Mutating a nanobody against the transcriptional regulator ImmR

The surface this nanobody covers on ImmR, a helix-turn-helix transcriptional regulator from Bacillota, is built mostly from helices, with a short stretch of loop between them. Like many protein surfaces, it mixes charged, polar and hydrophobic side chains. Every structure and outcome here is a model prediction, and none comes from an experiment.

The target sequence is: MNILGKRIKQLREENHLNQIELAKTLNISNTTLSQYETGQRVPSDDVKIKICKIFNVTLDYLLGVSETRNYETETIAAHHDGEEFTNEELEEIEAFKEFVKSRRNK

The starting nanobody, 124 residues long, is: QVQLVESGGGLVQAGDSLTLSCAASGRTSNVRTMGWFRQHPGKEREFVASILVFPGPTYYADSVKGRFTISRDDVKNMVYLQMNSLKPEDTAVYYCAASNSLKLSEDAEEYLYWGQGTQVTVSS

A model of the two together, with the target as the first chain:
């Protein structure tokens, strides 16, 4: 079973999107998205990055290298109280996004 | 809660361009989708355009595709609607809307927060 496809489906369903809705956002056909989720087709790097950005997860998470979705989610869960991000936290989030982008073509 | 304030409406001539702005304030960290709707006199609100706040995918009604552009300034927490080649048929009250959902929805019912509207009038 393809972990990438499973994580795409899980993220989609958690966010209350059907395949047609997510396919529209990704500018792909419903059939193509279905093939990604079942593992019959592997998305391009462009599509993987769009998925990461849409669902706020790291590429490592999406590809199965990490169980941590992103530092924002882990931080929120660790705090228990669901607080908004501070300005400092928002800057860290942007820096982390740039770090993820810099790794995608290694 | 989230407050949305539109600006930039006014009276213009057919063929002119106009840019609408929407400022979001309050607890905006959960806002995932923003959009523009418009309401023609005596009609229900209709979808114009939507954007995922991040990473920026957009969706447009067919009637405005190619003429209107929705965009976002992440730093200023602003969403814009650039309207080019305006027609009298574009005359309407334009509303900014926001949702916590990742759906780029055409349905007004999917949007939780609404601005007060700004009038755009395009004369022939």

Residues are numbered sequentially along each chain, so the nanobody's numbers follow no antibody scheme. All mutations are in the binder. Each round is made from, and compared with, the best design so far, which I call the incumbent. The first incumbent is the starting nanobody, which the model cannot place on ImmR with confidence.

Round 1 is Leu52Pro in CDR2, where the leucine has no reliable contacts to describe. The modeled mutation appears to impair binding, and it is dropped. The variant has no trustworthy placement either, so contacts cannot explain the result. Proline restricts the backbone and lacks an amide hydrogen, which may suit this position poorly.

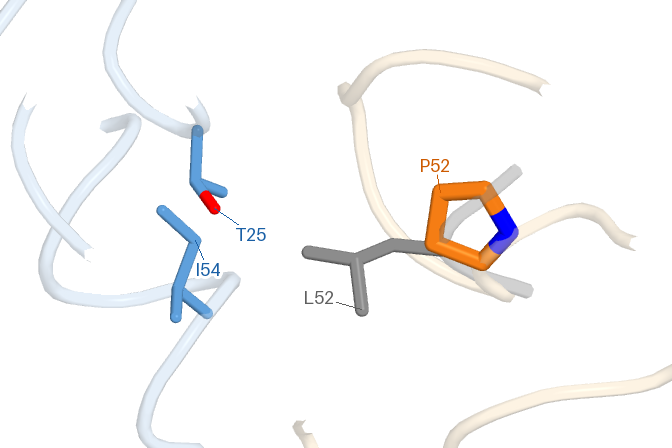
Leu52Pro with target Thr25 and Ile54, showing the old side chain in gray, the new one in orange and target residues in blue. In every panel, a dashed line is a polar contact in that particular model; some don't hold up in repeat predictions, and the text doesn't count them.

Round 2 evaluates Pro57Asn, also in CDR2 and again with no dependable contacts for the old residue. The result is predicted to be a tighter binder than the incumbent, and takes its place. The complex now has a credible arrangement, with Asn57 hydrogen bonding to the backbone of target Lys24 and resting against target Thr25. An asparagine side chain can donate a hydrogen bond where proline cannot, and removing the ring may also let the loop settle.

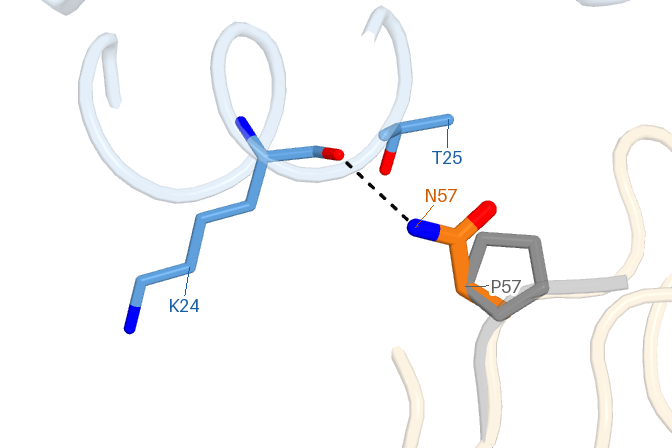
Pro57Asn with target Lys24 and Thr25.

Round 3 combines Pro55Leu and Asn57Ile in CDR2 with Leu102Phe in CDR3. Pro55 lies against target Thr25, Lys50 and Ile54, Asn57 has the contacts just described, and Leu102 sits against target Asn15, Ile54 and Phe55. With these included, the binder is expected to underperform the incumbent by a wide margin. The model can no longer dock it reliably. Isoleucine cannot make the asparagine's hydrogen bond, and the larger side chains may crowd their sites, but the blame cannot be divided.

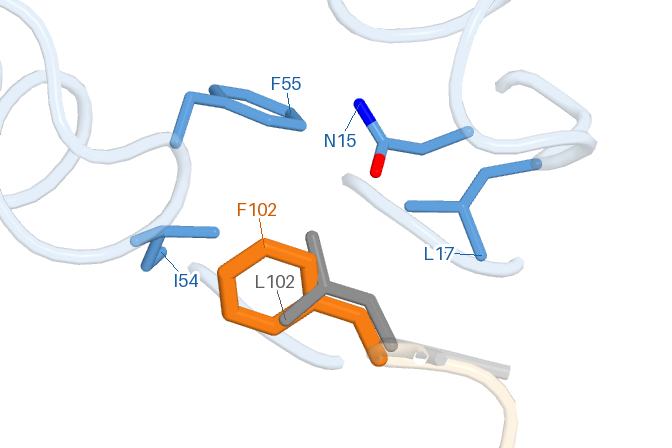
Leu102Phe with target Asn15, Leu17, Ile54 and Phe55.

Round 4 makes Leu52Tyr, Leu102Val and Lys103Leu. Leu52 touches target Thr25, and Leu102 occupies its site by target Ile54 and Phe55. Lys103, in CDR3, hydrogen bonds to the backbone of target His16, lies along target Leu17 and forms a salt bridge with target Glu21. The predicted affinity trails the incumbent's badly, and the placement becomes uncertain. Leucine can replace neither of the lysine's polar interactions, which is one plausible cause, though a shorter residue at 102 or a bulkier one at 52 could also contribute.

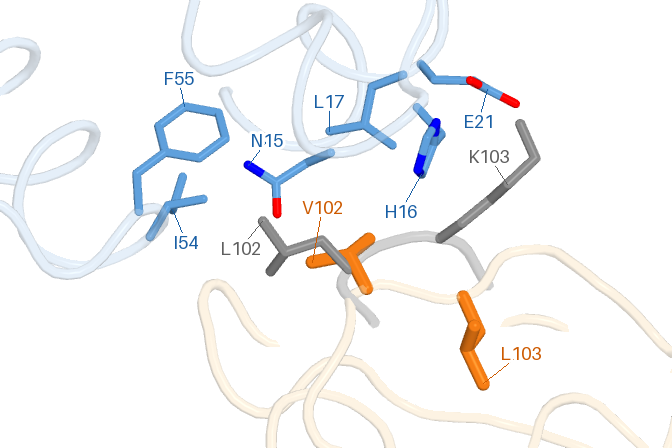
Leu102Val and Lys103Leu with target Asn15, His16, Leu17, Glu21, Ile54 and Phe55.

Round 5 is Phe54Leu in CDR2, where the binder's ring lies against target Lys50, Lys53 and Ile54. Per the model, binding moves sharply downward, and no convincing complex remains. Since this mutation comes alone, it suggests that being hydrophobic is not enough here. A broad, flat ring probably covers the isoleucine and the hydrocarbon stems of the lysines better than a branched leucine does.

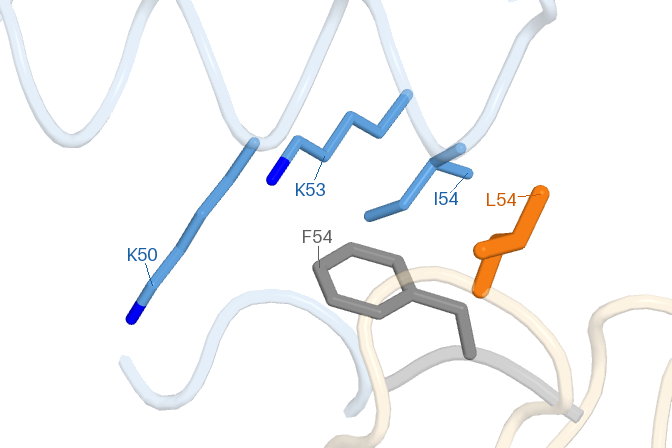
Phe54Leu with target Lys50, Lys53 and Ile54.

Round 6 models Phe54Tyr, replacing the same ring at the same site. It appears to leave predicted binding about unchanged, so the incumbent stays. The nanobody shifts on the target, but Tyr54 still meets target Lys50, Lys53 and Ile54. The ring seems to be what matters, with the hydroxyl tolerated but offering no evident gain.

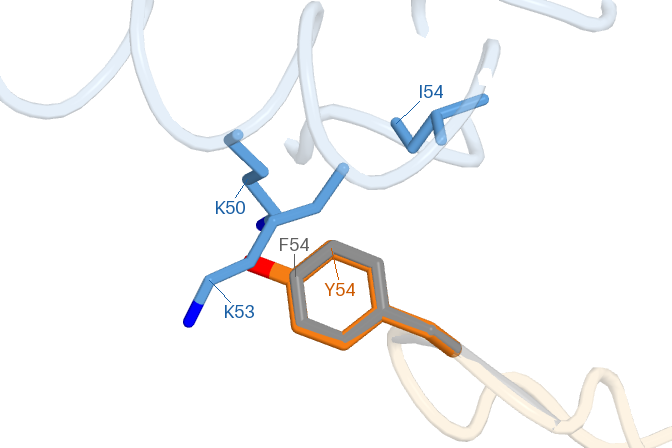
Phe54Tyr with target Lys50, Lys53 and Ile54.

Round 7 brings together Arg32His in CDR1, Pro55Tyr and Asn57Leu. Arg32 only grazes target Ile54 and Asn56, Pro55 contacts target Thr25, Lys50 and Ile54, and Asn57 bonds to the target's Lys24 backbone. This variant is predicted to be a looser binder than the incumbent. It settles in a shifted position, where His32 hydrogen bonds to target Asn15 and touches target Phe55, Tyr55 keeps the proline's partners, and Leu57 just brushes target Thr25.

The effects spread beyond the mutated residues. Binder Ser29 reaches target Glu72, binder Leu52 leaves target Thr25, and binder Phe54 gives up target Lys50 and Ile54 while picking up target Asn56. The new contacts apparently fail to pay for the displaced ring and the missing hydrogen bond at 57, although no single mutation can be held responsible.

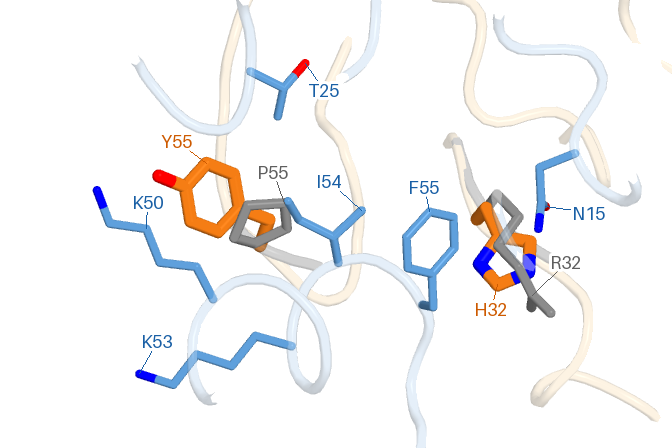
Pro55Tyr and Arg32His with target Asn15, Thr25, Lys50, Lys53, Ile54 and Phe55.

Round 8 is Met34Val, at a CDR1 position with no persistent target contact. With valine included, the binder is expected to track the incumbent closely, and the mutation is not kept. The nanobody's placement shifts, but Val34 also stays off the target, which fits the neutral result.

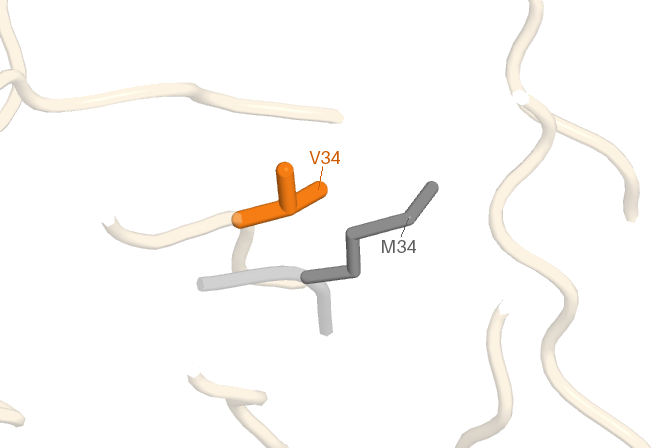
Met34Val, with no target residue close enough to draw.

Round 9 combines Arg32Lys, Lys103Ile and Leu112Ala. Arg32 skims target Ile54 and Asn56, Lys103 engages target His16, Leu17 and Glu21, and Leu112 in CDR3 makes no steady contact. The computed affinity falls far short of the incumbent's, with no dependable docking. As in round 4, a hydrophobic residue replaces Lys103 and cannot supply its salt bridge or hydrogen bond. That pattern is suggestive, but other mutations come along both times.

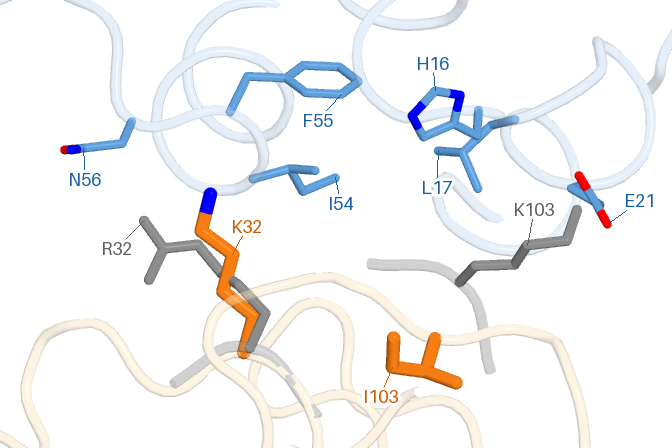
Lys103Ile and Arg32Lys with target His16, Leu17, Glu21, Ile54, Phe55 and Asn56.

Round 10 is Leu102Lys alone, changing the residue that nestles against target Asn15, Ile54 and Phe55. Per the model, binding drops steeply, and the complex loses its defined arrangement. The likely reason is that a charged amine is costly to bury against isoleucine and phenylalanine, while leucine suits that oily surface.

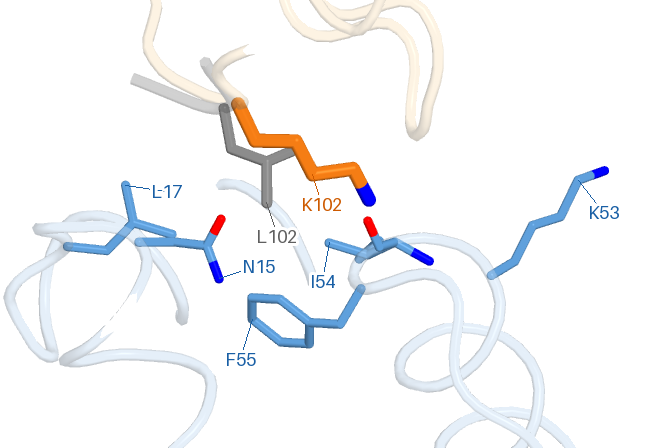
Leu102Lys with target Asn15, Leu17, Lys53, Ile54 and Phe55.

Round 11 models Asn30Gly in CDR1, where the asparagine has no lasting contact with ImmR. Predicted binding appears essentially unaffected, and the incumbent remains. The binder repositions, and Gly30 makes no steady contact either, so this side chain seems dispensable.

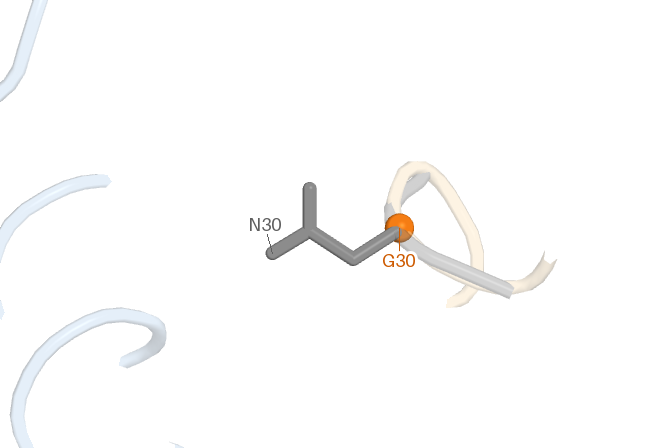
Asn30Gly, with no target residue close enough to draw.

Round 12 evaluates Phe54Asp, at the ring that meets target Lys50, Lys53 and Ile54. The variant is predicted to be a much looser binder than the incumbent, and the model cannot settle on a placement. An acid beside lysines looks attractive on paper, but aspartate is short and offers little nonpolar surface. Taken with the leucine and tyrosine results, this suggests that the site rewards an aromatic face more than an opposite charge.

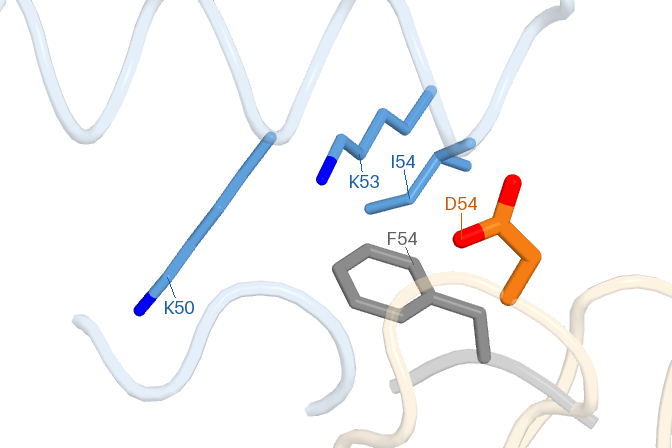
Phe54Asp with target Lys50, Lys53 and Ile54.

Round 13 is Arg32Thr, replacing a side chain that makes only glancing contact with target Ile54 and Asn56. With threonine there, the binder is expected to underperform the incumbent severely, and it has no reliable position on the target. Such faint contacts do not explain so large a loss. Arg32 might support the shape of the binder's loops, but that is a guess.

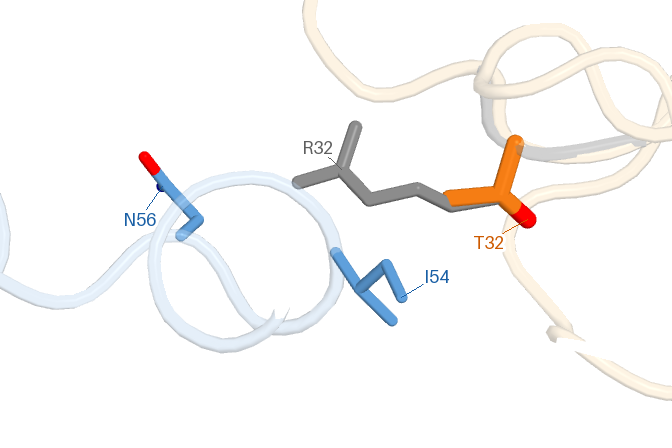
Arg32Thr with target Ile54 and Asn56.

Round 14 makes Thr33Trp in CDR1, Phe54Tyr in CDR2 and Leu104Glu in CDR3. Neither Thr33 nor Leu104 touches the target steadily, while Phe54 lies on target Lys50, Lys53 and Ile54. The predicted affinity exceeds the incumbent's, and all three mutations are carried forward. The binder shifts, Tyr54 keeps the same partners, and neither Trp33 nor Glu104 makes a stable contact, so the contacts leave the gain unexplained. Phe54Tyr was neutral alone, which points toward the other mutations or the combination without singling one out.

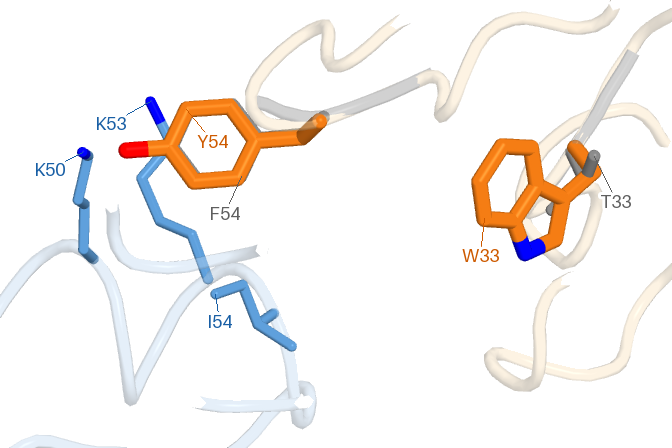
Phe54Tyr and Thr33Trp with target Lys50, Lys53 and Ile54.

Round 15 tries Arg32Lys by itself on the new incumbent, where the arginine only brushes target Ile54. Per the model, binding moves downward. Lys32 brushes the same residue, but the nanobody shifts: Asn57 loses its hydrogen bond to target Lys24, and Lys103 loses both its hydrogen bond to target His16 and its contact with target Leu17. Positive charge alone is apparently insufficient, and arginine may help position the binder so that these other contacts can form.

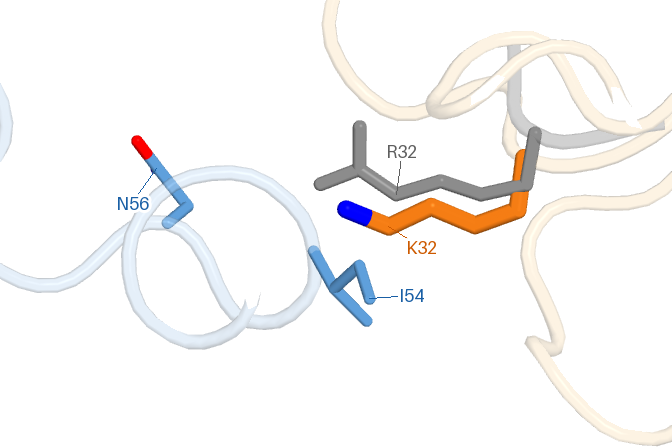
Arg32Lys with target Ile54 and Asn56.

Round 16 models Ser99Thr, at a CDR3 position with no steady target contact. It appears to weaken predicted binding and is discarded. Thr99 stays off the target too, but the binder moves and Lys103 loses touch with target Leu17. The added methyl group may nudge CDR3 out of its preferred shape.

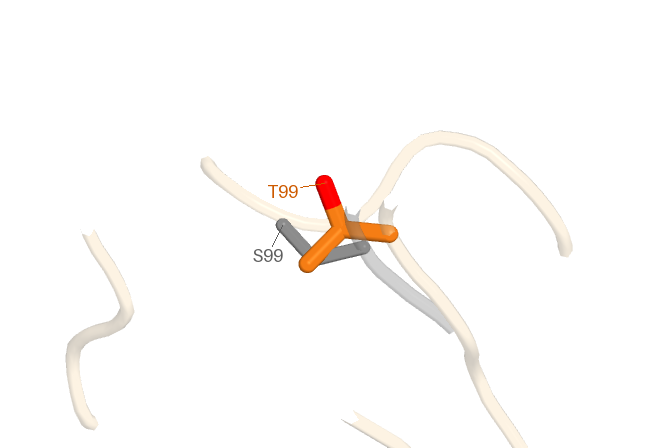
Ser99Thr, with no target residue close enough to draw.

Round 17 evaluates Tyr59Leu in CDR2, where the tyrosine lightly touches target Lys24. The result is predicted to bind more tightly than the incumbent, and replaces it. Leu59 has no steady target contact, but binder Glu104 now forms a salt bridge with target Lys24. Removing the bulky ring plausibly lets that lysine reach the glutamate introduced in round 14.

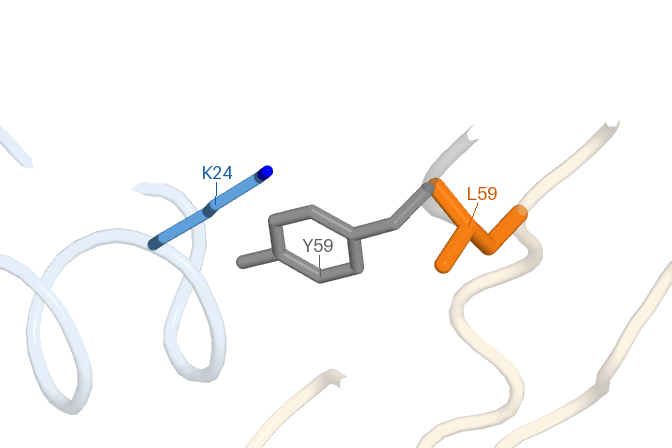
Tyr59Leu with target Lys24.

That makes the round 17 design the best overall, carrying Thr33Trp, Phe54Tyr, Pro57Asn, Tyr59Leu and Leu104Glu. It is predicted to bind far better than the starting nanobody, though the model is only moderately confident of the interface.

Its sequence is: QVQLVESGGGLVQAGDSLTLSCAASGRTSNVRWMGWFRQHPGKEREFVASILVYPGNTLYADSVKGRFTISRDDVKNMVYLQMNSLKPEDTAVYYCAASNSLKESEDAEEYLYWGQGTQVTVSS

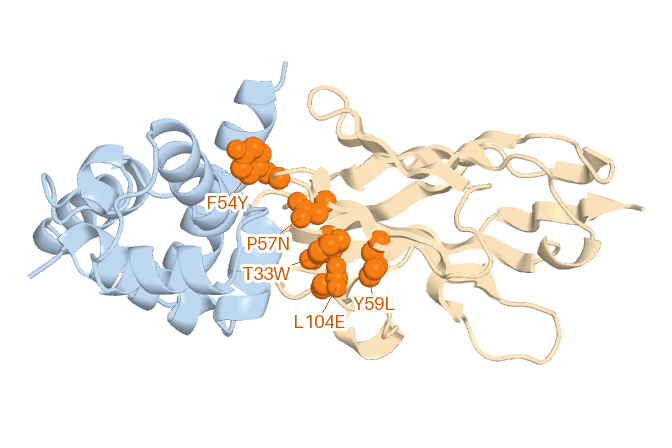
The whole final complex, with the target in pale blue, the binder in pale orange and side chains that differ from the start as orange spheres.

For this target, the predictions favor nonpolar contact around its Ile54, flanked by specific polar interactions. In CDR2, that means an aromatic ring at binder position 54, either phenylalanine or tyrosine, against target Lys50, Lys53 and Ile54. Binder Pro55 sits alongside on target Thr25, Lys50 and Ile54, and asparagine at 57 hydrogen bonds to the target's Lys24 backbone.

In CDR3, the predictions favor leucine at 102, which in the final design contacts target Asn15, Leu17, Ile54 and Phe55. Lys103 reaches the target's His16 backbone, Leu17 and Glu21, and looks worth keeping, although neither it nor Pro55 is ever mutated alone. Glutamate at 104 pairs with target Lys24 once leucine replaces tyrosine at 59. Binder Arg27 in CDR1 also touches target Glu98, but its importance is untested.

The changes the predictions disfavor are leucine or aspartate at 54, lysine at 102 and, less certainly, hydrophobic replacements at 57 or 103. They also favor leaving binder Arg32 and Ser99 alone, since even conservative swaps at these positions, which make little or no target contact, lower the modeled binding.